Researcher: The target is a STAS domain-containing protein from Actinomycetospora: MTATFETRALYGPPRPVLVISVIGEIDRTNDDELRRHLHRTAAQRGSESFREQYGCSEPATAVVVDLRGATFVAGNALAFLARERDGTGRPLRLVLGPRGVVRRALAAAGLESDVELYDDVADAVLAEVTPET

The starting nanobody, numbered sequentially, is: QVQLQESGGGLVQAGGSLRLSCAASGRTSILNSTGWYRQAPGKERELVATILKSGKIYYADSVRGRFTIARDNAKNTVYLQMNSLNPEDTAVYYCNAIAVFTPEMRLVQYWGQGTQVTVSS

The two are predicted to dock like this:
């Protein structure tokens, strides 16, 4: 079983947003790769001049994980995602299908309140320009 | 290119109501959200309400229960119904729209010129 991870950066005010897309199954054979992707993307900020070019006044990088292509996510990986925080100190923004196996697994594990859930990537990115308390 | 045109601002007595309109023109199909910000003199611009393409709606706590945002897709127009107005609502209200281009990984904002709302006691 394998998963494909793709990371893309979206630059714009107020900060960079890294989008990690997952296709396939996440289990014990590959969850270290997911963790490495999250660590690598959390460390990526671009240079100060590059961030200024795109109006990114905030140096911390937000992270969105698009799980709509994930067909299975093992419980330990779900727990990791629920505990992880992006560069802003905010929970990871998880993009899920409305009826996917991952959404059901989060509910069964009692982790829904520990994450921020979105229906698509645009909504998760838009959280950067909406206020929150 | 997207252009936003606000209308409906004006002077109203405290406790009154006002309805703002934001008509969008141009390539409006690219918009992922449309909403309203306001800026009172000497204060920073703040979100009032926004409606996403998905239909999800956000309100600032200060206006929740008093303001209602609605979208008419046939007219490419977003409305802000403001009820129970008080002097603290006095501000320039700006229409804002956002496009998120996931293939290009860009976020682009569009702003109207603003419309004044003044609430007298």
């Amino acid at each position: 079983m394998t998963a494909t991870f793709e990371t893309r950066a979206l630059y714009g005010p107020p900060r960079p947003v890294l989008v990690i897309s997952v296709i396939g199954e996440i289990d014990r054979t590959n969850d270290d790769e997911l963790r490495r992707h999250l660590h690598r993307t959390a460390a990526q900020r671009g240079s100060e001049s590059f961030r200024e070019q795109y109006g990114c006044s905030e140096p911390a990088t937000a992270v969105v994980v698009d799980l709509r292509g994930a067909t299975f996510v093992a419980g330990n990986a779900l727990a990791f995602l629920a505990r992880e925080r992006d560069g802003t100190g905010r929970p990871l923004r998880l993009v899920l299908g409305p009826r996917g196996v991952v959404r059901r697994a989060l509910a069964a594990a009692g982790l829904e309140s520990d994450v921020e859930l979105y229906d698509d990537v645009a909504d998760a990115v838009l959280a950067e320009v909406t206020p929150e308390t | 290119q997207v252009q936003l045109q606000e209308s409906g601002g004006g002077l109203v007595q405290a406790g009154g109501s006002l309805r703002l309109s934001c008509a969008a023109s141009g390539r409006t199909s690219i918009l992922n959200s449309t909403g309203w910000y306001r800026q009172a003199p000497g204060k920073e611009r703040e979100l009032v309400a926004t409606i996403l393409k998905s239909g999800k709606i956000y309100y600032a706590d200060s206006v929740r229960g008093r303001f209602t945002i609605a979208r008419d897709n046939a007219k490419n127009t977003v409305y802000l119904q403001m009820n129970s107005l008080n002097p603290e609502d006095t501000a320039v209200y700006y229409c804002n729209a956002i496009a998120v281009f996931t293939p290009e990984m860009r976020l682009v904002q569009y702003w109207g010129q603003g419309t004044q709302v003044t609430v007298s006691s």

Modeller: All structures and binding effects here are a model's presumably reasonable guesses, not measurements.

Researcher: The binder's K56, in CDR2, has no steady partner. Should I expect K56R to leave binding intact, or change it?

Modeller: Change it, for the better, the prediction says. R56 lies against the target's Y118 and forms a salt bridge with D123, probably helped by arginine's long reach and flat, charged tip. The binder's S54 also gains a hydrogen bond to D123, and its Y58 meets the target's A127. This mutant becomes the template.

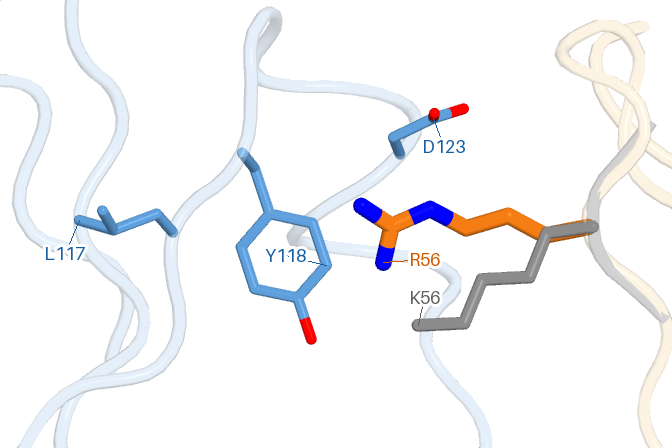
K56R near the target's L117, Y118 and D123, with the old side chain gray, the new one orange and target residues blue. The close-ups each come from a single predicted structure, whose polar contacts are dashed; the text goes by what most predictions agree on, which may be fewer bonds.

Researcher: R106, in CDR3, only grazes the target's L10. Could R106L give a tighter hold?

Modeller: No, a looser hold is predicted. Leucine makes no more of L10 than arginine does, while the pose shifts and the binder's M105 leaves the target's V121, which may be the cost. The template keeps R106.

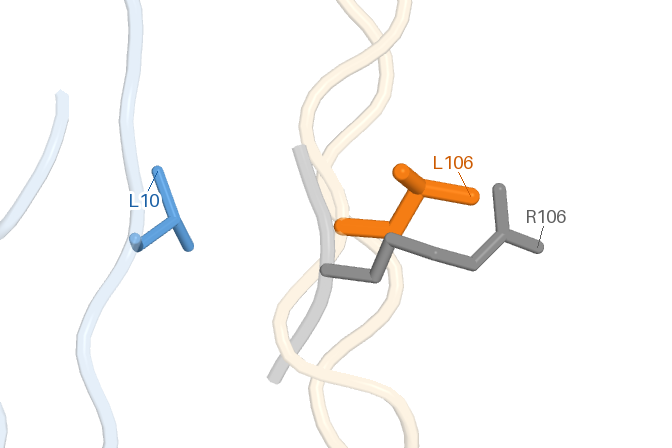
R106L beside the target's L10.

Researcher: Does R56G, removing the side chain that meets the target's Y118 and D123, strengthen or weaken the complex?

Modeller: It weakens the modelled complex. Glycine has nothing to reach either residue with, and the binder's Y58 also loses the target's A127. R56 stays.

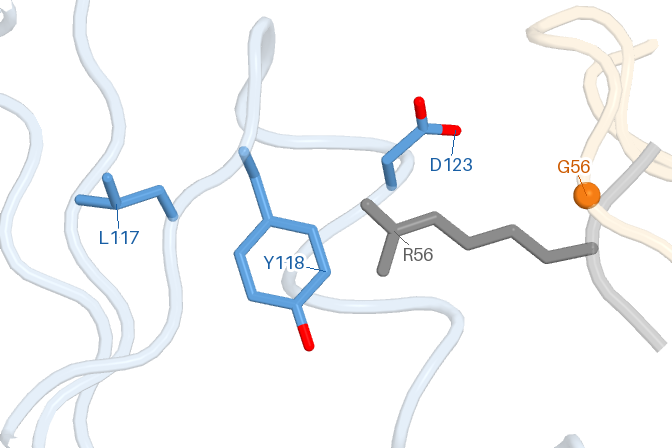
R56G near the target's L117, Y118 and D123.

Researcher: S54, in CDR2, hydrogen-bonds to the target's D123. Does S54E make the binder stickier?

Modeller: No, less sticky, by prediction. Glutamate puts a negative charge beside D123, and repulsion likely explains why the binder's R56 and Y58 lose their contacts too. S54 stays.

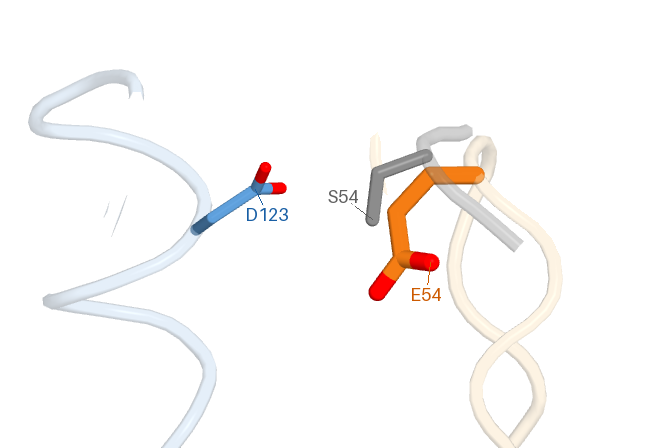
S54E beside the target's D123.

Researcher: In CDR2, T50 has no steady partner and L52 rests on the target's D123 and L126. In CDR3, P103 and R106 brush its R8 and L10. Should I expect T50I/L52N/P103D/R106L to change binding?

Modeller: Yes, for the better, as computed. In a shifted pose, I50 skims the target's V129 and T130, and N52 hydrogen-bonds to D123 while keeping L126. The backbone of D103 bonds to R8, and L106 settles against Y54. The binder's S33, L47 and I98 gain contacts, while Y58 and M105 each lose one. No single swap can take the credit, and R106L hurt on its own, so context seems to matter. All four enter the template.

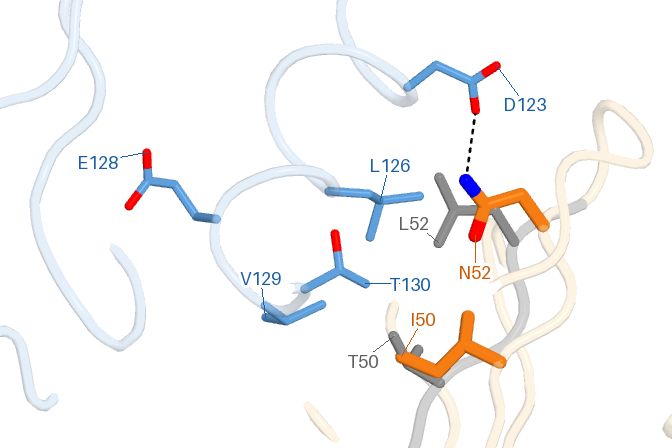
L52N and T50I near the target's D123, L126, V129 and T130.

Researcher: I50 skims the target's V129 and T130, V100 sits against A122, V125 and L126, D103 bonds to R8, and Q109 grazes P13. Could I50L/V100L/D103I/Q109E tighten the hold?

Modeller: No, the predicted hold is far looser, and the binder has no reliable placement. That leaves no contacts to interpret and no way to single out a culprit. The template stands.

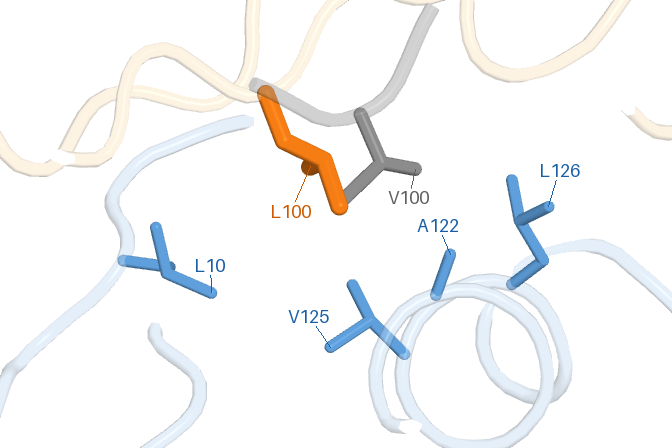
V100L with the target's L10, A122, V125 and L126.

Researcher: Does Q109D alone, at that light CDR3 contact with the target's P13, strengthen or weaken the complex?

Modeller: It weakens it greatly in the prediction. D109 finds no steady partner, and the binder's V100 loses the target's V125. Such small contact changes don't explain so large a drop. Q109 stays.

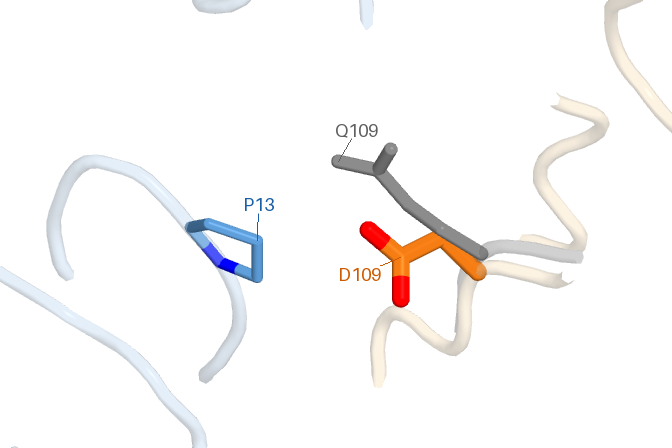
Q109D near the target's P13.

Researcher: N32, in CDR1, lightly touches the target's A122 and L126. Does N32M make the binder stickier?

Modeller: No, it is predicted to be much less sticky. Methionine leans on A122, and the binder gains contacts along the target's tail. But N52 and S54 lose their hydrogen bonds to the target's D123, and R56 loses one to the backbone of L117. A greasier side chain here may displace CDR2 from its polar partners. N32 stays.

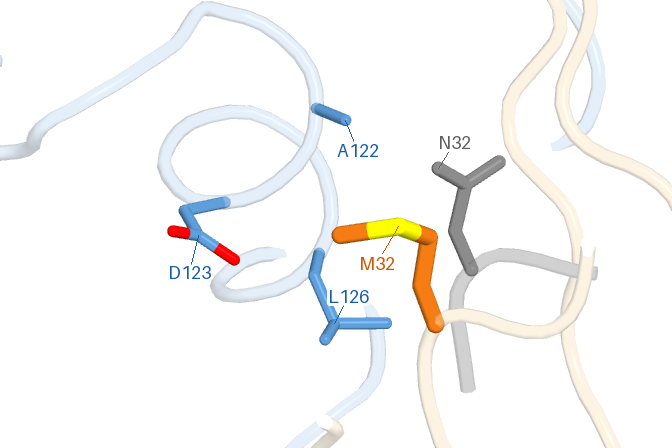
N32M near the target's A122, D123 and L126.

Researcher: In CDR3, I98 and V100 cover the target's helix from A122 to V129, D103 bonds to R8, and L106 meets Y54. Should I expect I98Y/V100I/D103N/L106R to leave binding intact?

Modeller: No, expect a large change for the worse. Y98 and I100 keep the same partners, but N103 only brushes the target's R8, and R106 trades Y54 for glancing contact with L10 and Y11. The binder's L107 gains L10, while R56 loses its bond to L117. Extra bulk against the helix might contribute, though the swaps can't be separated. None is kept.

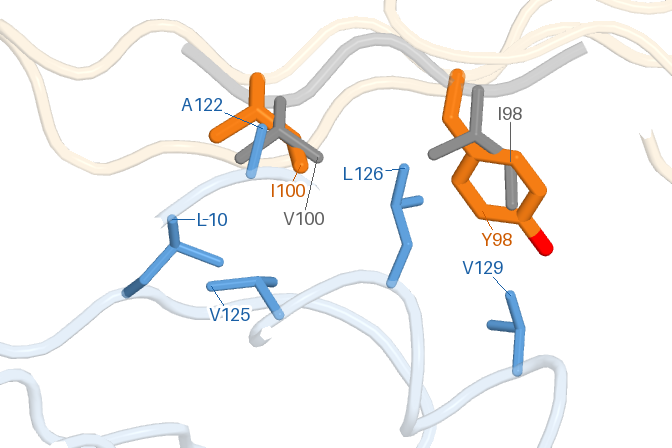
V100I and I98Y with the target's A122, V125, L126 and V129.

Researcher: Could V100W alone, where valine meets the target's A122, V125 and L126, give a tighter hold?

Modeller: No, a far looser one is computed. The binder adopts a different pose, with W100 against the target's V121 instead. Tryptophan is probably too large for the spot valine fills, so V100 stays.

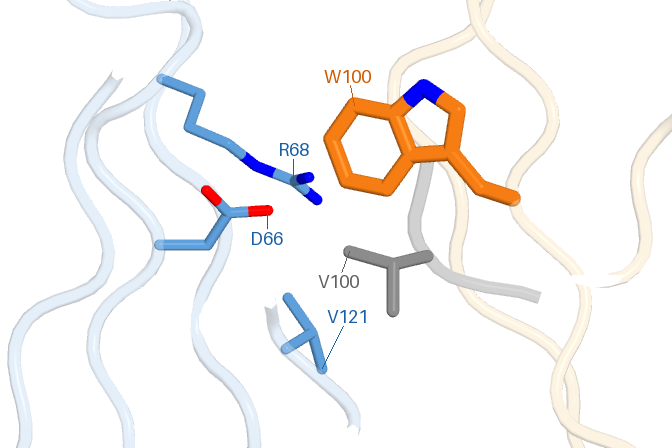
V100W with the target's D66, R68 and V121.

Researcher: R56 engages the target's L117 and Y118, and Y58 rests on T130 and P131. M105 covers R8, A9, L10 and V19, and both M105 and L107 pair backbones with the target's Y11. Does R56F/Y58W/M105Y/L107F strengthen or weaken the complex?

Modeller: It weakens the predicted complex. W58 keeps its partners, both bonds to Y11 survive, and F107 spreads over the target's L10, Y11, G12, V17 and V125. However, F56 loses its partners, Y105 keeps only R8 of the residues methionine covered, and the binder's T102 and D103 let go of V121 and R8. The losses apparently outweigh the gain, and the template is unchanged.

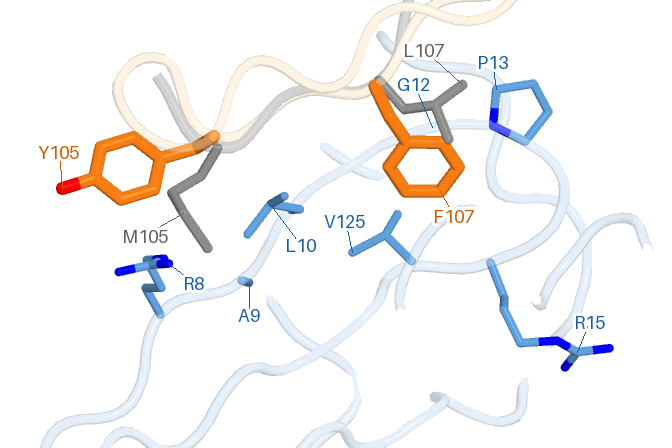
L107F and M105Y near the target's R8, A9, L10, G12 and V125.

Researcher: Q109 still just grazes the target's P13. Does Q109L make the binder stickier?

Modeller: No, less sticky in the model. Leucine does sit more fully against P13, so the contacts don't account for the decline. Q109 stays.

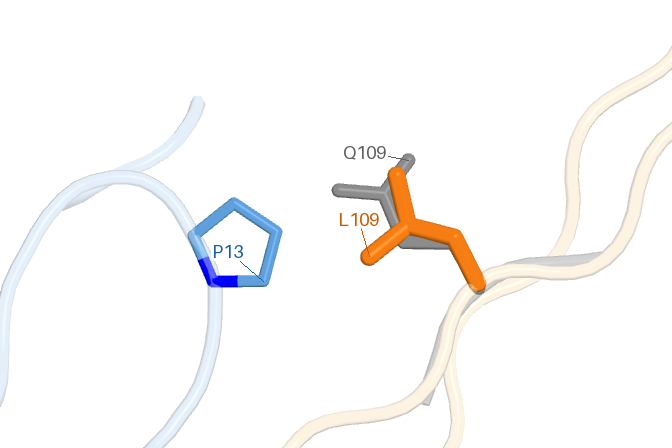
Q109L beside the target's P13.

Researcher: L107, in CDR3, pairs its backbone with the target's Y11. Should I expect L107M to change binding?

Modeller: Yes, the predicted change is for the better. M107 keeps that bond and adds contact with the target's G12 and P13. Its flexible, unbranched side chain probably follows this loop more closely. M107 joins the template.

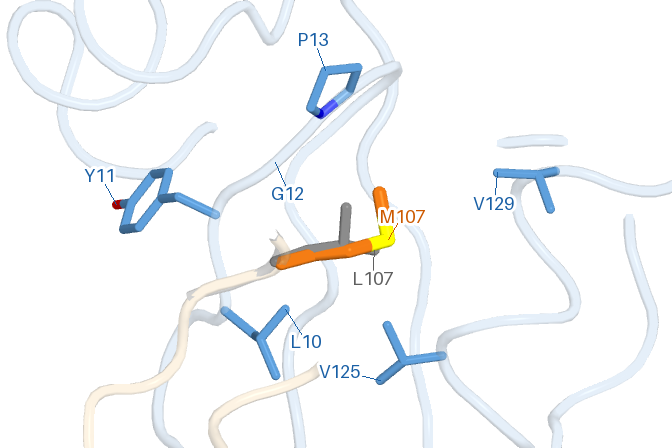
L107M near the target's Y11, G12 and P13.

Researcher: S33, in CDR1, lies against the target's L126. Could S33D tighten the hold?

Modeller: No, the modelled hold is far looser, with no dependable pose. Burying a charge against leucine is likely costly, since aspartate gives up water and gets no polar partner in return. S33 stays.

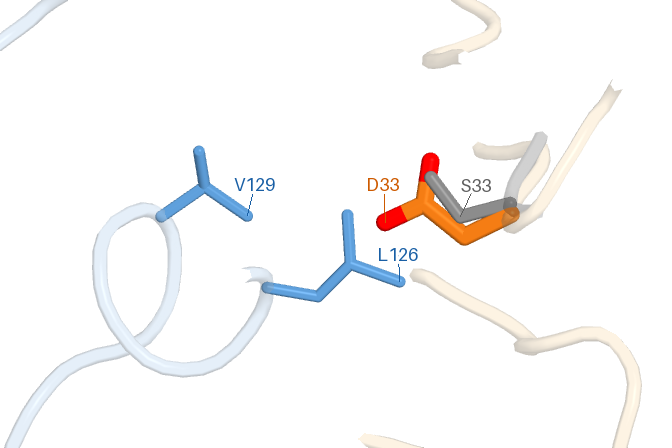
S33D with the target's L126 and V129.

Researcher: R56 now engages the target's L117 backbone, Y118 and D123. Does R56K strengthen or weaken the complex?

Modeller: Neither, according to the prediction. Yet K56 has no steady partner, the binder's N52 and S54 lose their bonds to D123, and its L47 moves from the target's T130 to P131. The contacts don't explain the tie, which suggests arginine's earlier advantage depends on context. The template keeps R56.

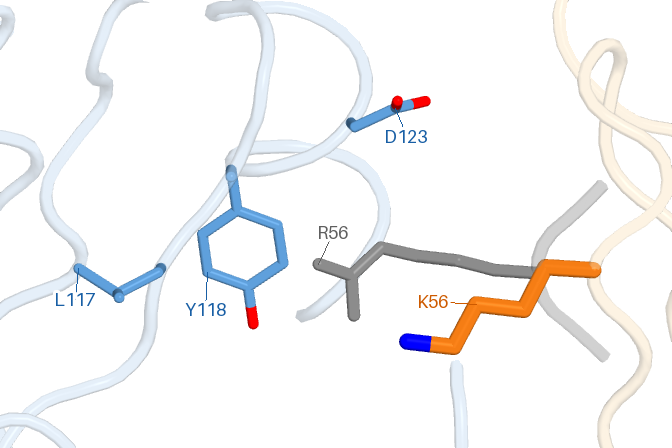
R56K near the target's L117, Y118 and D123.

Researcher: Does N32I, where asparagine brushes the target's A122 and L126, make the binder stickier?

Modeller: No, far less sticky, as modelled. Isoleucine presses on both, and the binder's V100 gains the target's L10, but R56 loses L117, Y118 and D123. As with methionine, closer nonpolar contact here seems to unsettle CDR2. N32 stays.

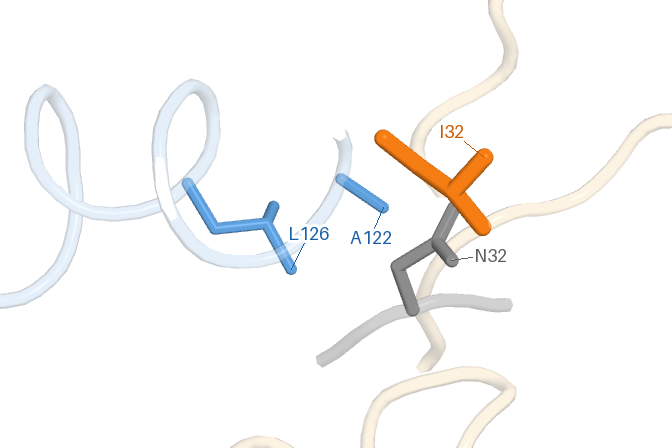
N32I beside the target's A122 and L126.

Researcher: R56 holds the target's L117, Y118 and D123, Y58 covers T130 and P131, D103 bonds to R8, and M107 follows Y11 to P13. Should I expect R56K/Y58K/D103P/M107S to leave binding intact?

Modeller: No, expect it to become much worse. The pose shifts, K56 merely skims the target's V129 and P131, and K58 lies on V129. P103 has no steady partner, and S107 bonds to Y11's backbone but leaves G12 and P13. The binder's S33, L47 and N52 lose contacts too. R56K alone made little difference, so the other swaps or their combination probably matter more. None is kept.

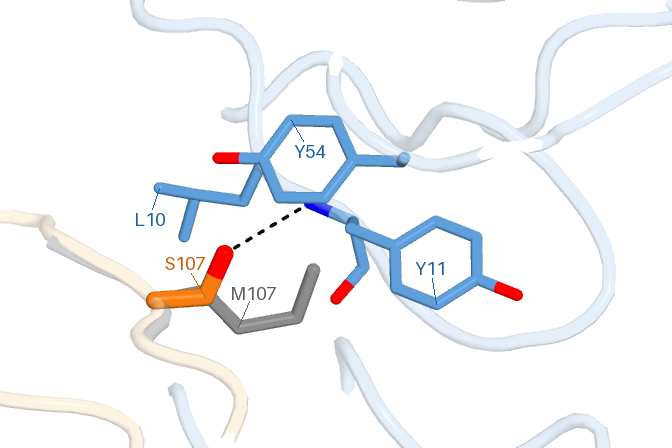
M107S near the target's L10, Y11 and Y54.

Researcher: I98 rests on the target's L126 and V129. Could I98L give a tighter hold?

Modeller: No, a looser hold is expected. Leucine keeps both partners, and the binder's Q109 even gains contact with the target's P13. The contacts offer no explanation, though isoleucine's branching may fit better. I98 stays.

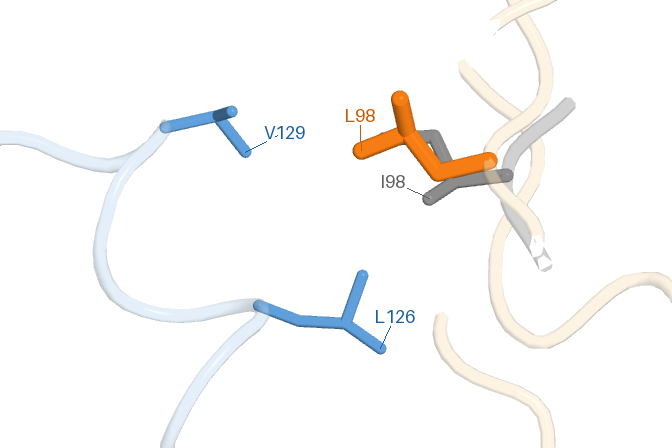
I98L against the target's L126 and V129.

Researcher: Which design is best overall?

Modeller: The template carrying T50I/L52N/K56R/P103D/R106L/L107M. Its predicted binding is far better than the start's, with moderate confidence in the interface. Its sequence is: QVQLQESGGGLVQAGGSLRLSCAASGRTSILNSTGWYRQAPGKERELVAIINKSGRIYYADSVRGRFTIARDNAKNTVYLQMNSLNPEDTAVYYCNAIAVFTDEMLMVQYWGQGTQVTVSS

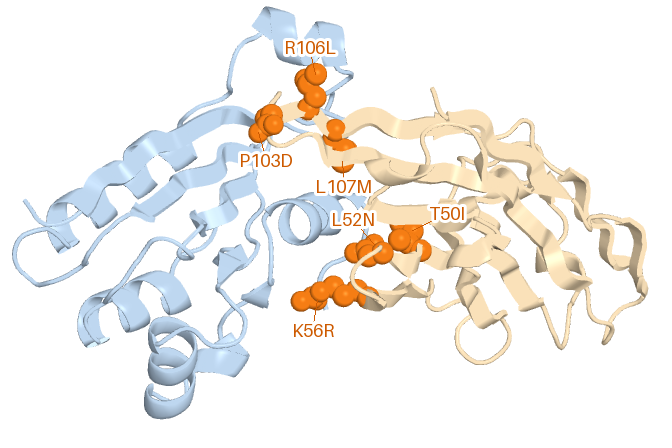
The final complex, with the target pale blue, the binder pale orange and side chains that differ from the start as orange spheres.

Researcher: What does this target want from a binder?

Modeller: The predictions favor modestly sized side chains against the target's helix from V121 to V129, supplied by the binder's S33, I98, V100 and T102. The target's D123 suits hydrogen-bond donors and a positive charge, here N52, S54 and R56, although lysine at 56 does about as well in the final template. The binder's L47 and Y58 cover the target's tail.

Along the target's R8 to P13, they favor backbone hydrogen bonds from the binder's 103, 105 and 107, with flexible methionines at the last two. The binder's L106 meets the target's Y54, but leucine there appears in an improved design only alongside other swaps.

They disfavor acids at the binder's 33, 54 and 109, glycine at 56, tryptophan at 100, and methionine or isoleucine at 32. Even leucine at 98 or 109 fares worse, so added nonpolar contact alone does not guarantee better predicted binding.